User: The target is bacterial holo-[acyl-carrier-protein] synthase.

Target sequence: MIVGMGIDIVEVARVEALWRENPEAFTRRAFTDIEITYCTGRERPAQHLAARFAVKEAALKALGTGWAQGLGLRDVEVLRDEAGKPSLRLLGAAKTRADALGVTATHVSLSHTEHYACATVILEVR

Starting nanobody, numbered sequentially along the chain: QVQLVESGGGLVQPGGSLRLSCAASGSTISFYAMGWYRQAPGEQRESVASMNFLGGTRYADSVKGRFTISRDNAKNTVALQMNSLKPEDTAVYYCHAQDRDGTRSSNYWGQGTQVTVSS

Modelled complex:
Amino acid sequence: MIVGMGIDIVEVARVEALWRENPEAFTRRAFTDIEITYCTGRERPAQHLAARFAVKEAALKALGTGWAQGLGLRDVEVLRDEAGKPSLRLLGAAKTRADALGVTATHVSLSHTEHYACATVILEVR
Amino acid sequence: QVQLVESGGGLVQPGGSLRLSCAASGSTISFYAMGWYRQAPGEQRESVASMNFLGGTRYADSVKGRFTISRDNAKNTVALQMNSLKPEDTAVYYCHAQDRDGTRSSNYWGQGTQVTVSS
């Protein structure tokens, strides 16, 4: 049973501009060390950062909470499985909210172009 | 710490337009989620519009299509363009900033600006 679904789209240029403005402030507010290590190891880091930001926003939308609910972007961590497929891990308040909804499975899909990244997240109770 | 000051409220006829502005000082808003809330007498404060720090927007269903949130990081300002105003839009409008640093969040509020929609 699907209990939440979210979608988000992110402009890569906005990610790059904010990252250049203050890399430490940007990373501290949105990304875990695992995510930063992976993304900065790619040839075009801004696309990968934008995709992960889109996943995080899609996940928070799927949990059905607004900006003022105390959930942070670092509460959603984007990982890769052994086949390289994106997956997510919920931490802190996002995990607490997901547990309250009875979430037992999460699904992630993402894609990007040079200019945009998008992601979908589905939360299931099995 | 950021301080927020709203302006642009006033009296307007139904169907009219207003543009609210929020000037931020003490910190840049580049990494803040910004938003507008409103409160009518005897009611709870409700979210009207919000924007994450990468420009993604959300709107209350009651204002969608009529209101537009925007930000200008260079001027350190946020605006709410309000079109096709209705009497039910009458409220005090508050600028809101949230800094989500890690798992912590800090919330900052302006003092509010009155919007009155009446014939």

All structures and binding outcomes here are predicted by computer, not measured.

Is the G102N variant an improvement or a regression over the starting nanobody?

Expert: A predicted regression. Gly102 in CDR3 only grazes the target's Arg28 and Arg74. Asparagine rests against Arg74, but elsewhere the binder loses hydrogen bonds to Glu21 and the Thr65 backbone. The loop may need glycine's flexibility, so Gly102 stays.

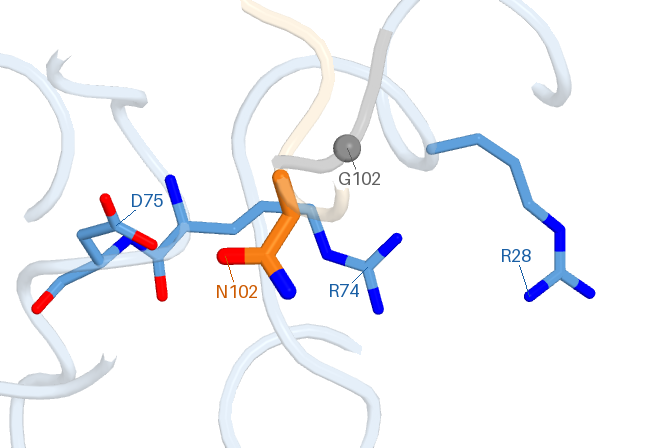
G102N beside the target's Arg28, Arg74 and Asp75, with the old side chain gray, the new one orange and target residues blue. Throughout, dashed lines are the polar contacts of just the one model drawn; some don't hold up in repeat predictions, and the text doesn't count them.

User: What's the verdict on S30I?

Expert: Neutral, with predicted binding about the same. Ser30 in CDR1 hydrogen-bonds to the target's Glu21, whereas isoleucine leans on Leu18. Trading a polar contact for a hydrophobic one seems to break even, and serine stays.

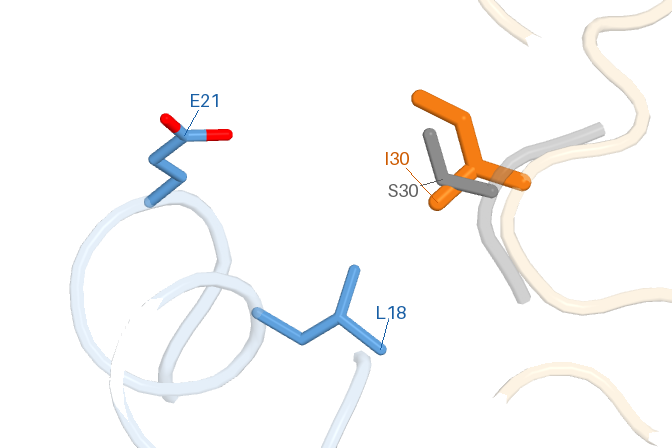
S30I with the target's Leu18 and Glu21.

User: If the D99G variant were built, would it beat the starting nanobody?

Expert: Probably not; it is predicted to fall short. Asp99 in CDR3 forms a salt bridge with the target's Arg29, which glycine hardly reaches. New hydrogen bonds to the target's Trp67 and Leu71 backbone apparently cannot make up for the lost charge pair.

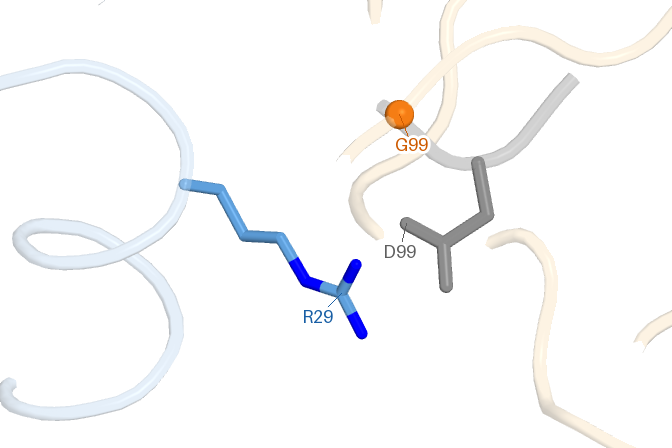
D99G with the target's Arg29.

User: Should D99E go into the affinity-maturation round?

Expert: No; it is predicted to undermine binding. Glutamate keeps the salt bridge to Arg29, yet the binder's hydrogen bonds to Glu21 and the Thr65 backbone disappear. Together with the glycine result, this suggests that the position needs both a negative charge and aspartate's shorter reach. Asp99 stays.

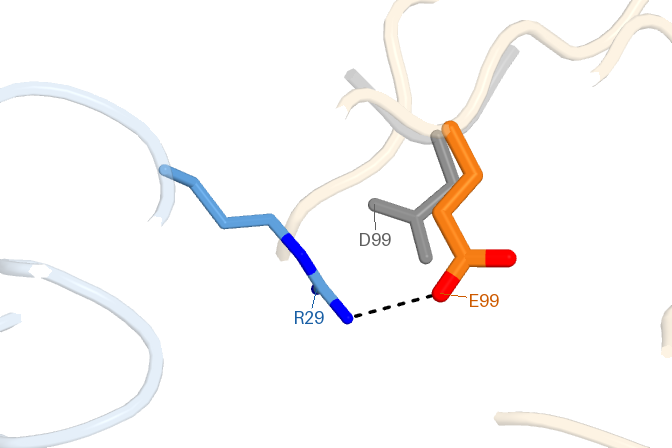
D99E with the target's Arg29.

User: Is binding worse or better with S105V?

Expert: Neither; the prediction is essentially unchanged. Neither serine nor valine at this CDR3 position makes a lasting contact with the target, which probably explains the indifference. The starting nanobody remains the best design so far.

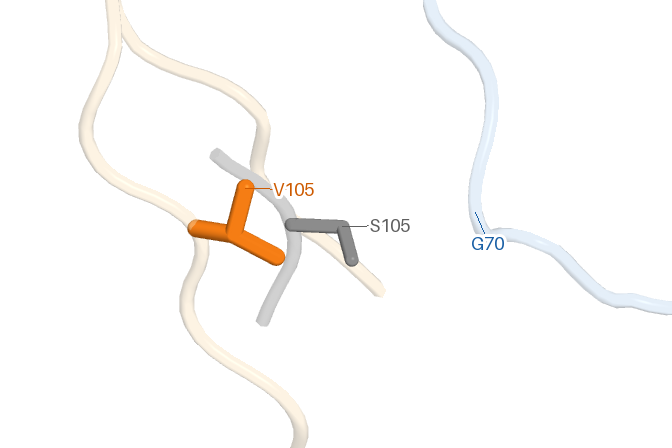
S105V with the target's Gly70.

User: Does F31W strengthen or weaken the complex?

Expert: It strengthens the modelled complex. Phe31 in CDR1 lies against the target's Leu18, Asn22, Ala25, Phe26 and Arg29. Tryptophan keeps all but Leu18, and the binder's Gly102 gains a backbone hydrogen bond with Arg28. The broader ring plausibly covers this largely helical patch more fully. F31W is carried forward.

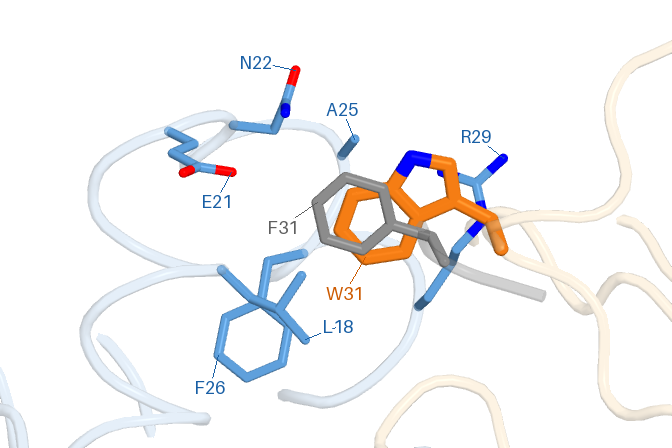
F31W among the target's Leu18, Glu21, Asn22, Ala25, Phe26 and Arg29.

User: Is the L54V variant an improvement or a regression over the best design so far?

Expert: A regression, by the prediction. Leu54 in CDR2 nestles against the target's Arg14, Val15, Leu18 and Phe53, and makes a backbone hydrogen bond to Arg14. Valine retains only Leu18 and Phe53. It is hydrophobic too, but seems too short to fill the site, so leucine stays.

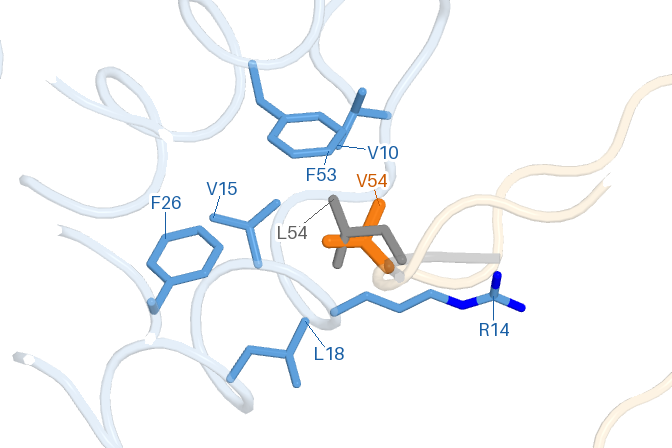
L54V with the target's Arg14, Val15, Leu18 and Phe53.

User: What's the verdict on R58E?

Expert: Favourable: predicted binding improves. Arg58 in CDR2 pairs with the target's Glu57 and hydrogen-bonds to the Thr65 backbone, but lies against Lys61, another positive charge. Glutamate forms a salt bridge with that lysine, though it sits near the negative Asp8.

The pose also shifts, bringing the binder's Arg100 against Leu60 and Leu73 and into a backbone hydrogen bond with Arg29. The gain may come from this reseating as well as the new charge pair. R58E is kept alongside F31W.

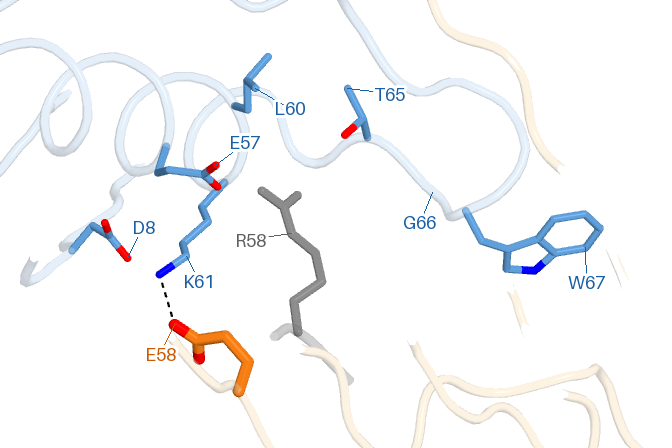
R58E with the target's Asp8, Glu57, Lys61 and Thr65.

User: Would an R100L variant beat the best design so far?

Expert: Probably not; it is predicted to fall far short. Arg100 in CDR3 reaches the target's Leu60 and Leu73, hydrogen-bonds to the Leu71 backbone, and uses its own backbone to bond with Arg29. Leucine merely rests on Leu71 and Gly72, and the binder's Glu58 loses its salt bridge. Arginine's long stem and polar tip appear to anchor the pose, so it stays.

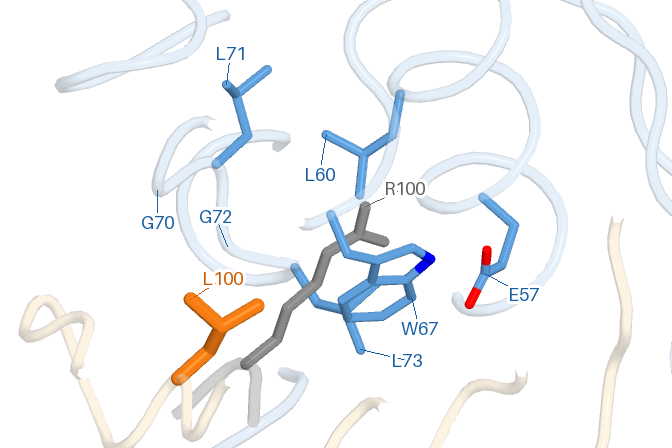
R100L with the target's Leu60, Leu71, Gly72 and Leu73.

User: Should L54N go into the affinity-maturation round?

Expert: No; it is expected to undermine binding severely. With asparagine, the nanobody cannot be placed reliably on the target, so there are no new contacts to interpret. Asparagine is near leucine in size but polar, and presumably suits Val15, Leu18 and the target's Phe53 poorly. Like the valine result, this points to a need for leucine's hydrophobic reach.

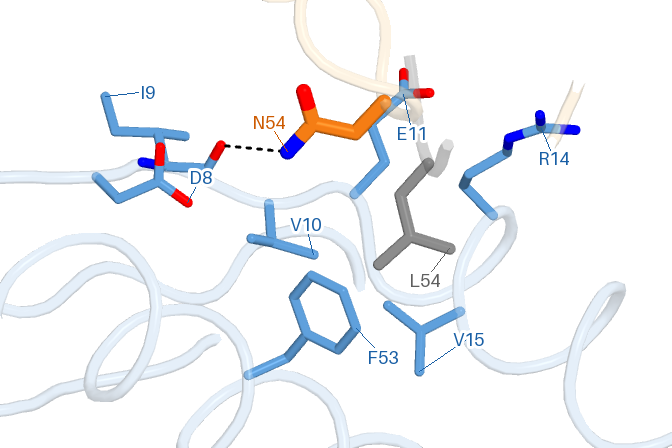
L54N with the target's Val10, Arg14, Val15 and Phe53.

User: Is binding worse or better with S105K?

Expert: Worse, in the prediction. In the current design, Ser105 touches the target's Gly70 and hydrogen-bonds to its backbone. Lysine gives up that bond while adding contact with Leu71 and a salt bridge to Asp75. Meanwhile the binder's Arg100 and Gly102 lose their backbone bonds with Arg29, and Arg100 leaves Leu60.

Compact valine was tolerated in the earlier design, so the long, charged chain may be what unsettles CDR3. Serine stays.

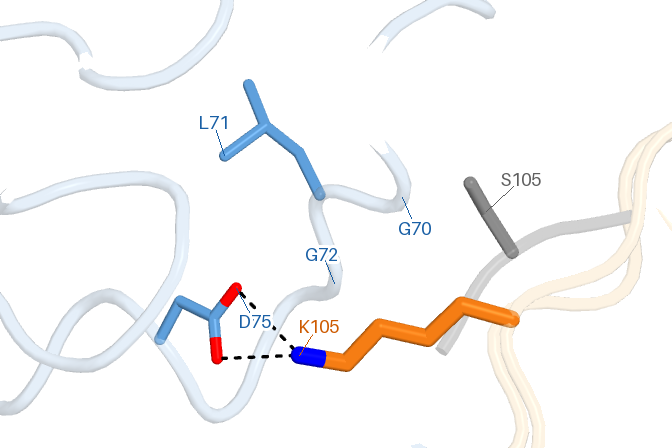
S105K with the target's Gly70, Leu71, Gly72 and Asp75.

User: Does A33T strengthen or weaken the complex?

Expert: It is predicted to strengthen it. Neither alanine nor threonine at this CDR1 position holds a steady contact with the target in this pose, so the contacts do not explain the gain. A33T joins F31W and R58E in the best design so far.

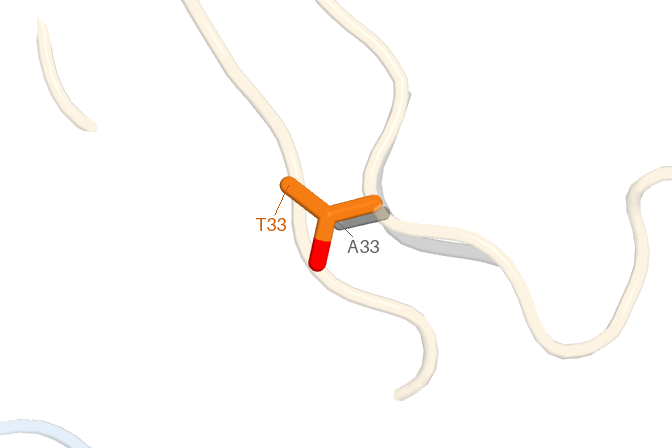
A33T, with no target residue close enough to be drawn.

User: Is the W31I variant an improvement or a regression?

Expert: A large predicted regression. Trp31 now spans the target's Leu18, Asn22, Ala25, Phe26 and Arg29. Isoleucine keeps only Arg29, adding a backbone hydrogen bond to it, and the binder's Arg100 loses its bond to Leu71. With tryptophan ahead of phenylalanine and isoleucine far behind tryptophan, the patch seems to want a broad aromatic face. Trp31 stays.

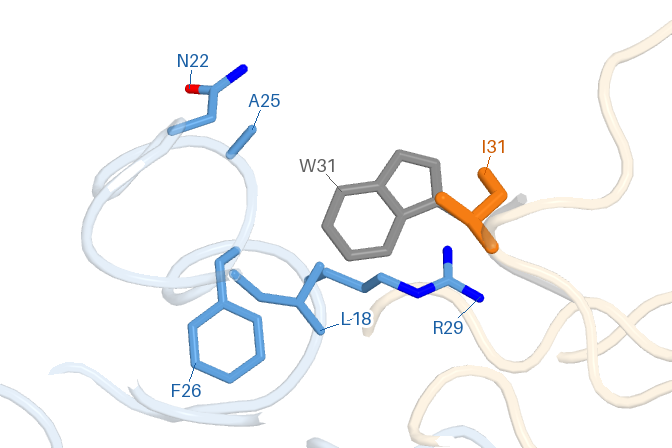
W31I with the target's Leu18, Asn22, Ala25, Phe26 and Arg29.

User: What's the verdict on G55W?

Expert: Favourable, with stronger computed binding. Gly55 in CDR2 only brushes the target's Arg14, whereas tryptophan lies against it. Aromatic rings often pair well with arginine, which may outweigh the loss of Leu54's backbone hydrogen bond to the same residue. The binder's Thr103 also gains contact with Asp75. G55W is carried forward.

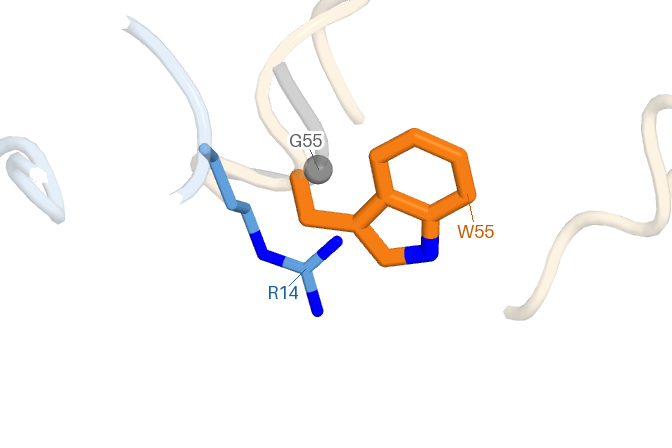
G55W with the target's Arg14.

User: If the T103S variant were built, would it beat the best design so far?

Expert: Probably not; they are predicted to be about even. Thr103 in CDR3 sits against the target's Arg74 and Asp75. Serine, lacking the methyl group, trades that packing for a hydrogen bond to Asp75. The two appear to be worth about the same, and threonine stays.

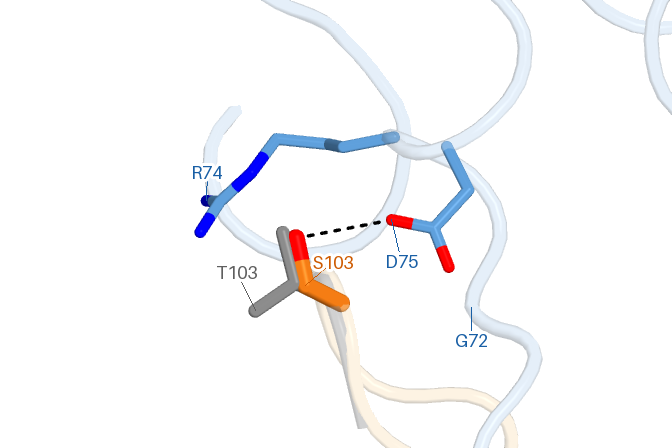
T103S with the target's Gly72, Arg74 and Asp75.

User: Should N107R go into the affinity-maturation round?

Expert: No; it seems to undermine predicted binding. Both asparagine and arginine at this CDR3 position touch the target's Trp67 and hydrogen-bond to its backbone. The differences lie elsewhere: the binder's Arg100 loses hydrogen bonds to Thr65 and the Gly66 backbone, and Trp31 loses Asn22. The bulkier, positive side chain may disturb how Arg100 sits, so Asn107 stays.

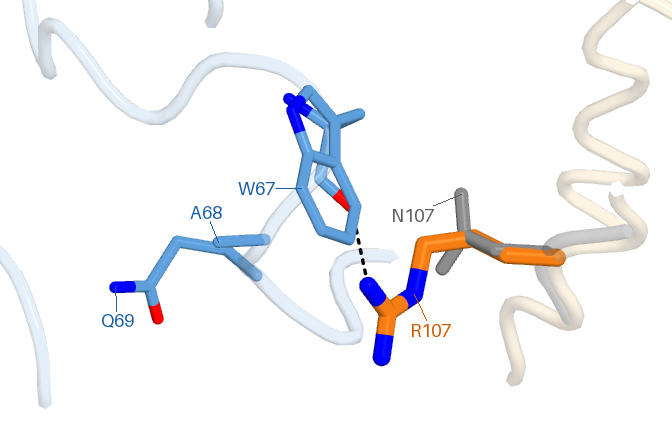
N107R with the target's Trp67, Ala68 and Gln69.

User: Which design comes out best overall?

Expert: The one combining F31W, A33T, G55W and R58E. It is predicted to bind far better than the starting nanobody, and its interface is modelled with confidence.

Final sequence: QVQLVESGGGLVQPGGSLRLSCAASGSTISWYTMGWYRQAPGEQRESVASMNFLWGTEYADSVKGRFTISRDNAKNTVALQMNSLKPEDTAVYYCHAQDRDGTRSSNYWGQGTQVTVSS

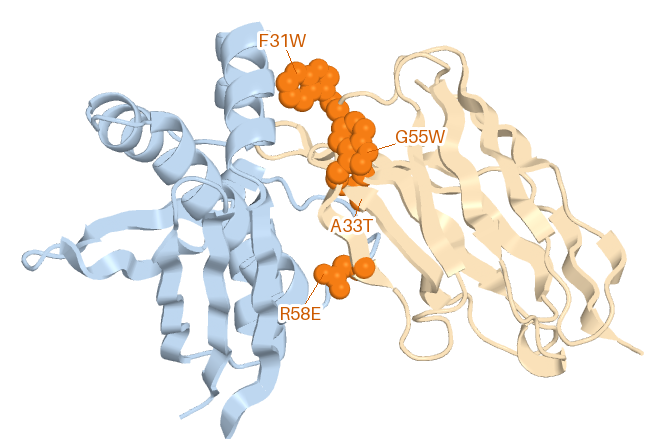
The final complex, with the target pale blue, the binder pale orange and the side chains that differ from the start as orange spheres.

User: What does this target want from a binder?

Expert: The predictions favor aromatic and hydrophobic side chains against the target's helices. Binder position 31 does best with a broad ring across the patch from Leu18 to Arg29, position 54 with leucine against Val15, Leu18 and Phe53, and position 55 with tryptophan on Arg14. The binder's own Phe53, never varied, lies on the same hydrophobic surface.

They also favor precisely placed charges: glutamate at 58 for the target's Lys61, and aspartate at 99 for Arg29. Arg100 appears central, lying along Leu60 and Leu73 while hydrogen-bonding to the loop at Thr65, Gly66 and Leu71. Glycine is preferred to asparagine at 102, and threonine to alanine at 33, the latter for unclear reasons. The binder's Tyr37, His96, Asn107 and Trp109 gather around the target's Trp67, while positions 30 and 103 tolerate the swaps tried.

The predictions argue against losing the ring at 31, shortening Leu54 or making it polar, removing or lengthening the acid at 99, and replacing Arg100 with leucine. Long positive side chains at 105 and 107 also fare poorly: even a new salt bridge can come with weaker predicted binding when the rest of CDR3 loses its hold.